The binder covered a largely hydrophobic patch on the addiction module toxin RelE from Fusobacterium. Strands and one helix of the target lined this patch with isoleucine, methionine, valine, leucine and phenylalanine side chains, while the neighboring loops supplied lysines, an asparagine and an aspartate.

Target sequence: MPEKYFEEIDEETKIIYCYGFSNEVIKFFKKQPEIFIKFKKNIKKMVNGDKNIDIKIYQGKLKEKPEVFKKLKAFRMRIGSFRVIFLIKMENDNLKIYTFIIKADSRGDIYKN

Starting sequence of the 69-residue helical minibinder: MSRAERRRRARRDDREHAAYLRRVRADPDLAAKKAVFDALAEQVQTEPDPDRSIRTLGLAMLVLRVIAQ

Predicted complex (target, then binder):
């Protein structure tokens, strides 16, 4: 697992949500902290059965994945005019959902690299 | 909240999770739900149809929530 994860426990479900970030995403969320808040909320909504979250498989190239996510599919979540690209791994034994957020940008800018 | 208090909370939360997981392992009904979850989690990654893969992700999350209850 990546060395630095931000963890939150959902006291209602006892699921631990672990969030990791690429360096560019850290910079993005410093400018747009509300997007990270909405991302977290949307992940929790999906766990609670909400089918209205705008999520698709991401098929673009990704430069650096942490080792534990290297063979996993990437997903794209749309939040307003922004897109968040992430990798996800779920561990039933530990009741953990790990997300590594690898890209985040406005809708036009994600494809420029 | 102090640094020491944050650490005590984290340790308590970890113990509660470990105890919960022991209950899951000792309960055949929960063990069966775990097997269903493991199959769904694998299917998210192997499913060639992107729409089915997304639906499978949602199902895996719901099963995880049921296990965690």
């Amino acid at each position: 697992m990546p060395e630095k994860y931000f963890e939150e426990i959902d006291e209602e479900t006892k699921i631990i949500y672990c969030y990791g970030f690429s360096n560019e995403v850290i910079k993005f969320f410093k400018k747009q902290p509300e997007i990270f808040i909405k991302f977290k909320k949307n992940i929790k909504k999906m766990v609670n059965g909400d089918k209205n979250i705008d999520i698709k498989i991401y098929q673009g190239k990704l430069k650096e994945k942490p080792e534990v996510f290297k063979k996993l599919k990437a997903f794209r979540m749309r939040i307003g005019s922004f897109r968040v690209i992430f990798l996800i791994k779920m561990e039933n034994d530990n009741l953990k959902i790990y997300t590594f957020i690898i890209k985040a940008d406005s809708r036009g800018d994600i494809y420029k690299n | 909240m102090s640094r020491a208090e944050r650490r005590r909370r984290a340790r308590r939360d970890d113990r509660e999770h470990a105890a919960y997981l022991r209950r899951v392992r000792a309960d055949p009904d929960l063990a069966a739900k775990k097997a269903v979850f493991d199959a769904l989690a694998e299917q998210v990654q192997t499913e060639p149809d992107p729409d089915r893969s997304i639906r499978t992700l949602g199902l895996a999350m719901l099963v995880l929530r049921v296990i965690a209850q």

Every structure and binding effect described here came from a prediction, so each is at best a plausible estimate and none was measured. Each mutant was built on the best design so far, called the reference, and compared with it.

## Mutant 1: E47D and I54V

Binder Glu47, in a loop, hydrogen-bonded through its backbone to target Lys73, while Ile54 on the binder's third helix lay against target Ile55, Lys56, Ile57 and Phe75. With both side chains shortened, computed binding went up, and this mutant became the reference. Both positions kept their partners, and binder Val44 and Ser53 now reached target Phe75 and Ile57, respectively. The binder may have settled closer, though neither substitution was tested alone.

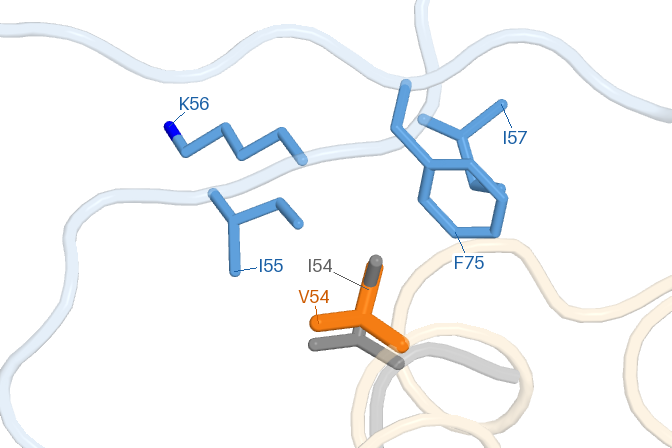
I54V beside target Ile55, Lys56, Ile57 and Phe75, with the old side chain gray, the new one orange and target residues blue. Each close-up shows one of several predicted models, with close polar atoms joined by dashes; only those that persist from model to model count as bonds in the text.

## Mutant 2: A60Y and A68Q

Two binder alanines were enlarged: Ala60, which grazed target Met90, and Ala68, which rested on target Leu95. Predicted affinity was far lower. Tyr60 lay against target Met90 and hydrogen-bonded to its backbone, and Gln68 still met Leu95, but binder Leu62 left target Gly49. Added bulk at either site may have shifted the helix.

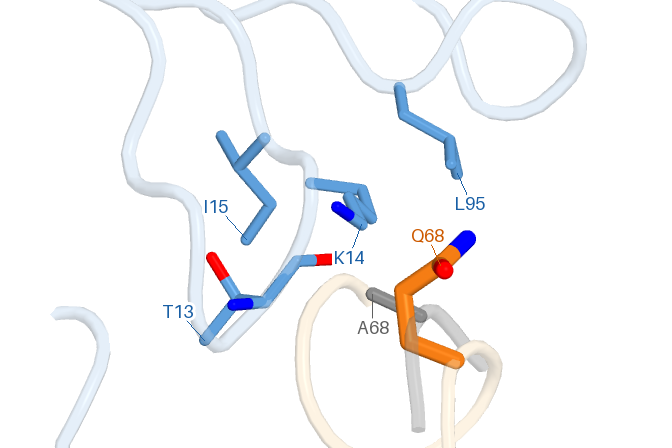
A68Q with target Thr13, Lys14, Ile15 and Leu95.

## Mutant 3: D47N and A68Q

The same substitution beside target Leu95 was paired with removal of the charge on binder Asp47, whose backbone bonded to target Lys73. This mutant scored far below the reference. The backbone bond survived, but binder Leu62 again lost target Gly49. The repeat casts suspicion on a long polar side chain at position 68, without isolating it.

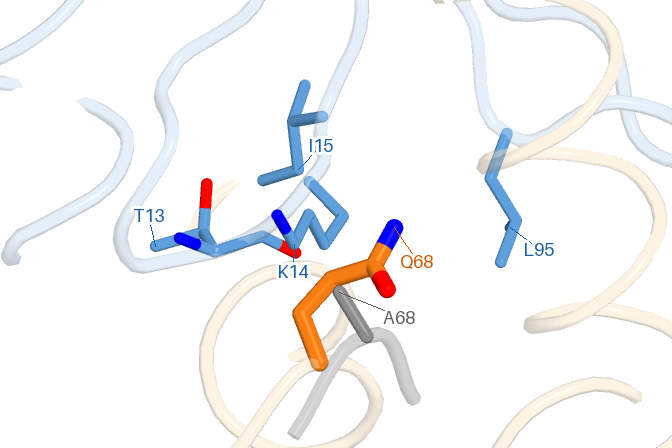
A68Q near target Ile15 and Leu95.

## Mutant 4: P50A and L64E

Binder Pro50 touched target Ile57, and binder Leu64 sat among target Ile15, Asn92, Leu95 and Ile97. When they became alanine and glutamate, computed binding went down sharply. The mutant could not be placed reliably on the target, so its contacts are unknown. Burying a carboxylate among mostly hydrophobic residues is a likely cause, although losing the proline may have contributed.

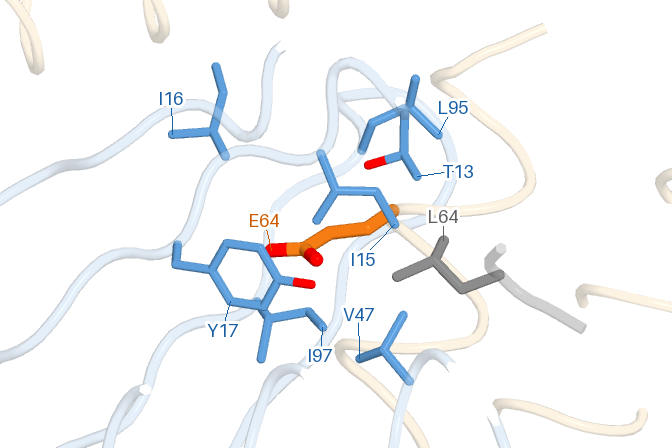
L64E laid onto the earlier design's pose, amid target Ile15, Val47, Leu95 and Ile97.

## Mutant 5: P50R

Arginine replaced binder Pro50, which leaned on target Ile57 from the start of the third helix. Predicted affinity was about the same, and the reference stayed. Arg50 kept that contact and extended to target Gln59, while binder Arg65 lost touch with target Asn48. Proline therefore seemed dispensable, which points toward L64E as the trouble in the previous mutant.

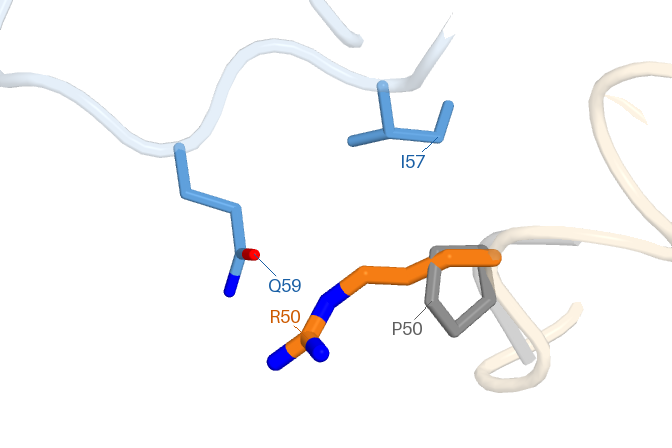
P50R with target Ile57 and Gln59.

## Mutant 6: Q45Y and M61F

Aromatic rings replaced binder Gln45, which touched target Leu72 and bonded to the Lys73 backbone, and binder Met61, which lay on target Met46 and Val47. The result was expected to be a much weaker binder. Tyr45 bonded to the backbone of target Ile88 instead, and Phe61 added target Ile88, Met90 and Ile97, but contacts with target Ile55, Gly49 and Asn92 were lost elsewhere. The rigid rings may have gained partners by displacing the rest of the binder.

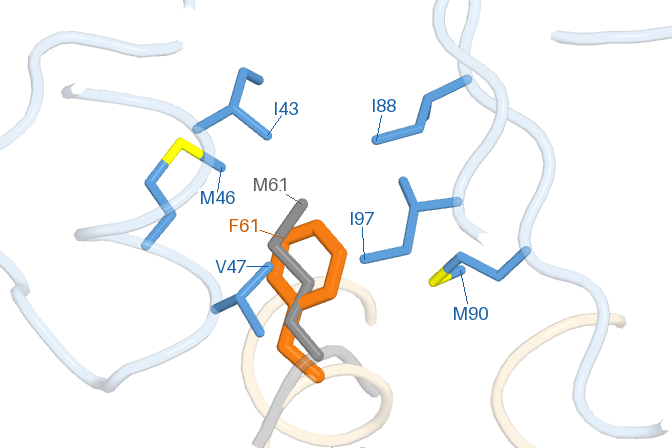
M61F among target Ile43, Met46, Val47, Ile88, Met90 and Ile97.

## Mutant 7: L62Q

Binder Leu62, which rested against target Gly49, became glutamine. The mutant scored level with the reference and was not kept. Gln62 made the same contact, suggesting that this spot beside a target loop did not need a hydrophobic side chain.

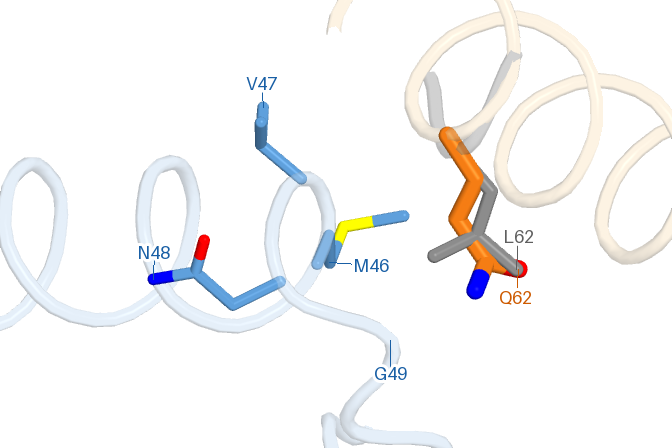
L62Q alongside target Met46, Val47, Asn48 and Gly49.

## Mutant 8: K34I and T46S

On the binder's second helix, Lys34 hydrogen-bonded to target Asn92 and formed a salt bridge with target Asp93, while Thr46 only brushed target Lys73. Replacing both left computed binding essentially unchanged, and the reference stood. Ile34 still touched Asn92 but made neither polar interaction, and Ser46 remained marginal. Those polar interactions may have been worth little, as is common where water competes for them.

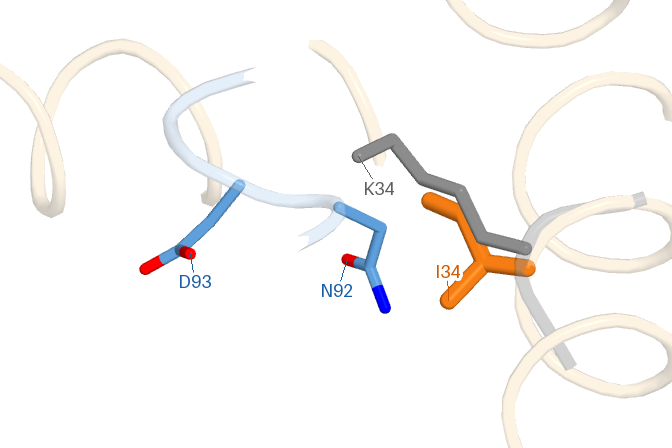
K34I next to target Asn92 and Asp93.

## Mutant 9: V54M and L57M

Methionines replaced binder Val54, which covered target Ile55, Lys56, Ile57 and Phe75, and binder Leu57, which met target Phe75, Ile88 and Met90. The pair was computed to be strongly unfavorable. Met54 kept the same partners, Met57 exchanged target Met90 for Met46, and binder Leu62 lost target Gly49. Longer, more flexible chains probably fitted these strands less well than compact branched ones.

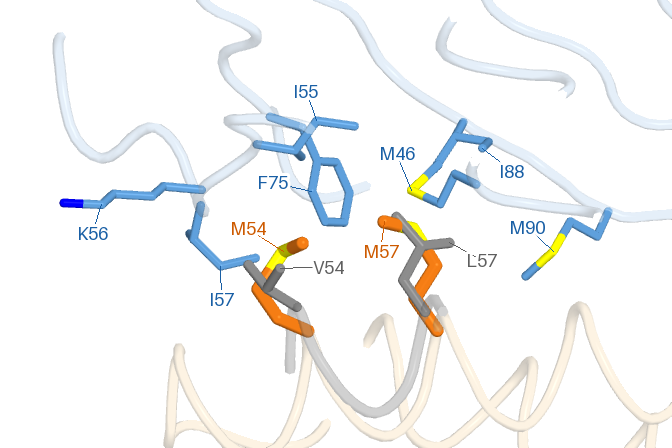
V54M and L57M against target Met46, Ile55, Ile57, Phe75, Ile88 and Met90.

## Mutant 10: L21Y and D47M

Leu21, on the binder's first helix, had no lasting target contact, and binder Asp47 held target Lys73 through its backbone. With tyrosine and methionine in their places, predicted affinity was much lower. Tyr21 only skimmed target Asp93, and Met47 kept the backbone bond. The contacts do not explain the drop.

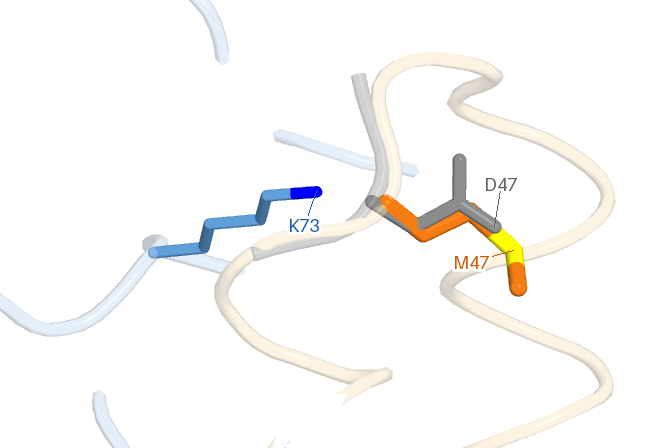
D47M beside target Lys73.

## Mutant 11: A60L and L62Q

Leucine replaced binder Ala60, at the edge of target Met90, and glutamine again replaced binder Leu62 over target Gly49. The mutant scored above the reference and took its place. Leu60 now pressed on Met90, as did binder Met61 and Leu64, and Met61 also reached target Ile43. Since L62Q alone had been neutral, the gain probably came from Leu60 filling space around Met90. Tyrosine had reached the same residue in mutant 2, but it was bulkier and came with A68Q.

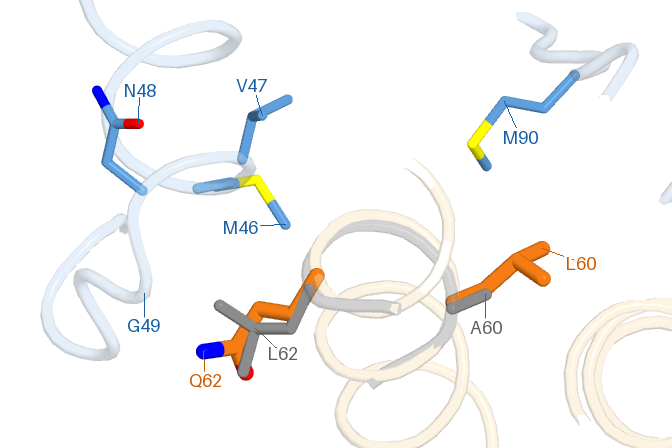
A60L and L62Q with target Met46, Val47, Asn48, Gly49 and Met90.

## Mutant 12: Q45M

Binder Gln45, which lay on target Leu72 and hydrogen-bonded to the backbone of target Lys73, became methionine. The substitution was computed to be neutral and was not carried forward. Met45 kept the Leu72 contact without the hydrogen bond, so that bond appeared replaceable.

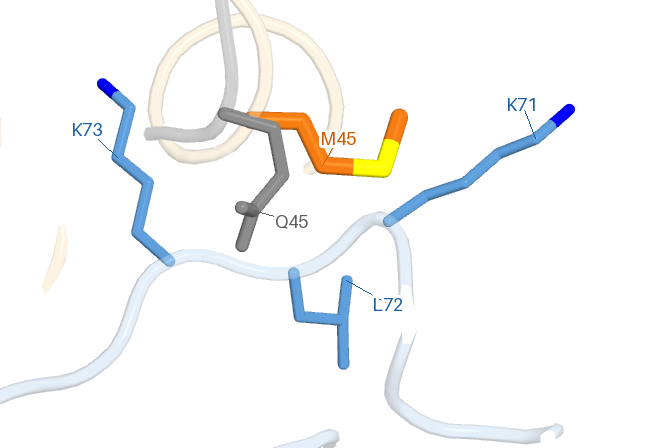
Q45M by target Lys71, Leu72 and Lys73.

## Mutant 13: F37L and A68H

Binder Phe37 covered target Met90 and Asn92, and binder Ala68 sat on target Leu95. With the first made smaller and the second larger, computed binding went down. Leu37 no longer reached Met90, His68 stayed on Leu95, and the binder's first helix lost hydrogen bonds to target Asn92 and Asp93. Either uncovering Met90 or crowding position 68 could account for the result.

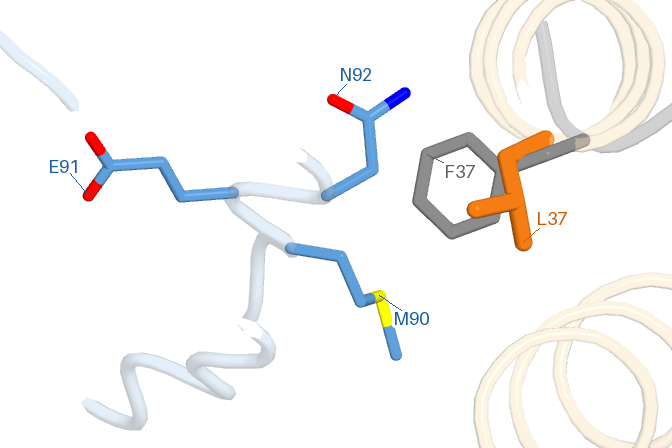
F37L with target Met90, Glu91 and Asn92.

## Mutant 14: Y20L

Leucine replaced Tyr20 on the binder's first helix, which touched target Asn92 and Asp93 and hydrogen-bonded to the former. Predicted affinity was higher, making this mutant the reference. Leu20 had no persistent target contact, but binder Lys34 regained Asn92 and its salt bridge with Asp93, and binder Asp14 met target Lys51. The tyrosine may have hindered the fit against this loop, although mutant 8 argues against crediting the salt bridge alone.

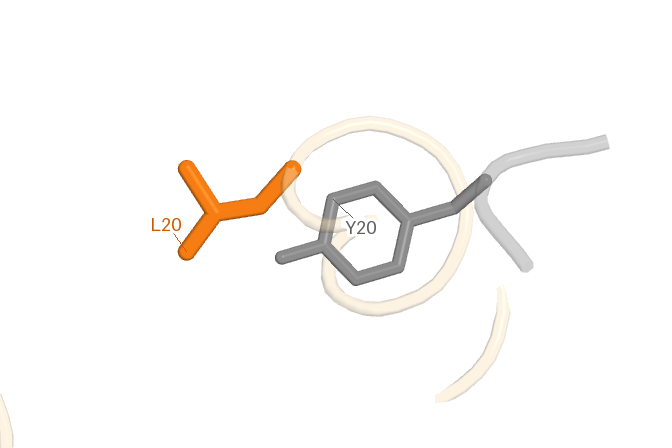
Y20L, with the old binder laid onto the new pose and no target residue near enough to draw.

## Mutant 15: D47W and S53E

Binder Asp47 and Ser53 both hydrogen-bonded to target Lys73, the former through its backbone, and the serine also touched target Ile57. With tryptophan and glutamate there, the mutant was expected to be a far weaker binder. Glu53 formed a salt bridge with Lys73 and Trp47 kept the backbone bond, but binder Val44 lost its own bond to that lysine. The larger side chains may have disturbed the arrangement around it.

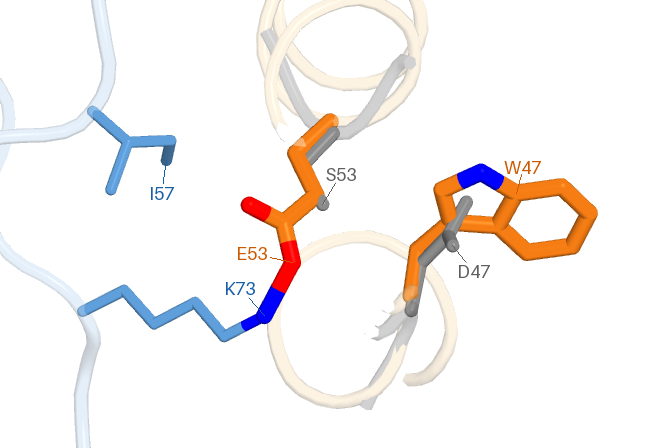
S53E and D47W near target Ile57 and Lys73.

## Mutant 16: R65K

Binder Arg65, which lay along target Thr13 and Val47 and hydrogen-bonded to target Asn48, became lysine. Computed binding held steady, and the reference kept arginine. Lys65 reproduced these contacts, suggesting that either long, positively charged side chain could serve.

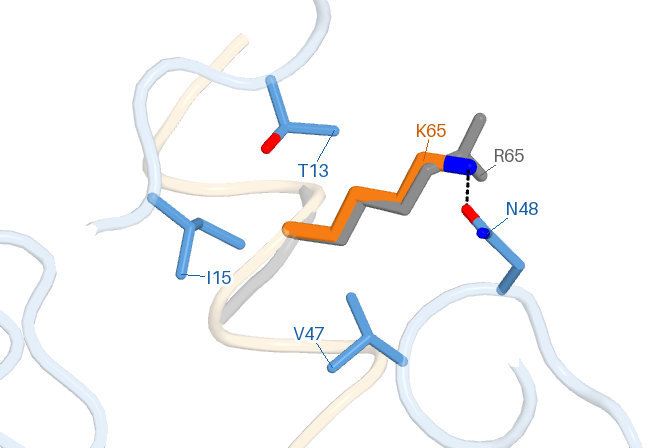
R65K among target Thr13, Ile15, Val47 and Asn48.

## Mutant 17: V44E and T46A

Binder Val44 bonded through its backbone to target Lys73, which binder Thr46 scarcely reached. Changing them to glutamate and alanine was computed to be highly unfavorable. Glu44 only grazed target Lys73 and Phe75, Ala46 made no stable contact, and binder Gln45 and Arg65 lost their hydrogen bonds to the target. A charge near Phe75 may have pushed the second helix away, though V44E was not tested alone.

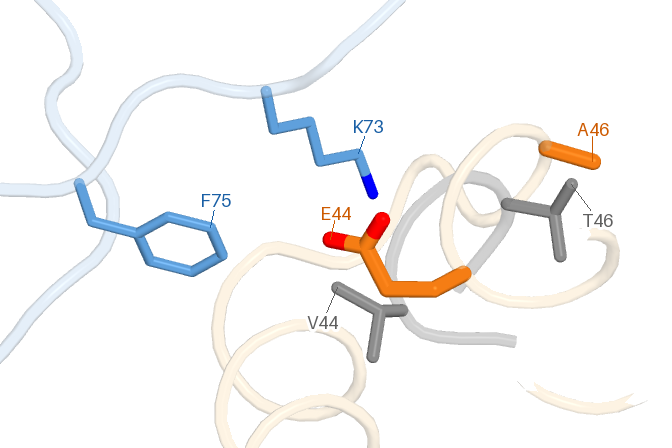
V44E and T46A with target Lys73 and Phe75.

## The best design

Mutant 14 was the best overall, carrying Y20L, E47D, I54V, A60L and L62Q. It scored far above the starting design, and its interface was predicted with confidence.

Final sequence: MSRAERRRRARRDDREHAALLRRVRADPDLAAKKAVFDALAEQVQTDPDPDRSVRTLGLLMQVLRVIAQ

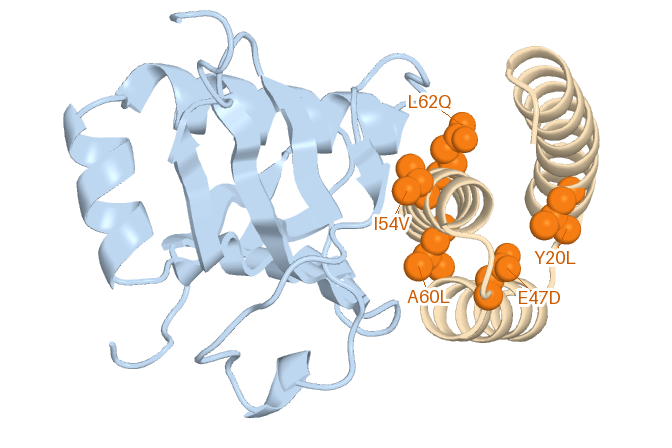
The whole final complex, with the target pale blue, the binder pale orange and side chains that differ from the start as orange spheres.

## What this target wants from a binder

The predictions favored a hydrophobic face on the binder's third helix: compact, branched Val54 and Leu57 over target Phe75, Met61 against the target helix, and Leu64 among target Ile15, Leu95 and Ile97. They also favored enclosing target Met90 with binder Leu60 and Phe37. Around target Lys73, the preferred designs kept hydrogen bonds from binder Ser53 and the backbones of Val44 and Asp47. Leucine was preferred to tyrosine at binder position 20, while positions 34, 45, 50, 62 and 65 each tolerated a replacement.

The predictions disfavored mutants with a negative charge at binder position 44 or 64, methionines at 54 and 57, aromatic rings at 45 and 61, larger residues at 53 or 68, or an uncharged residue at 47. All of these came in paired substitutions, so they are best treated as likely risks to avoid.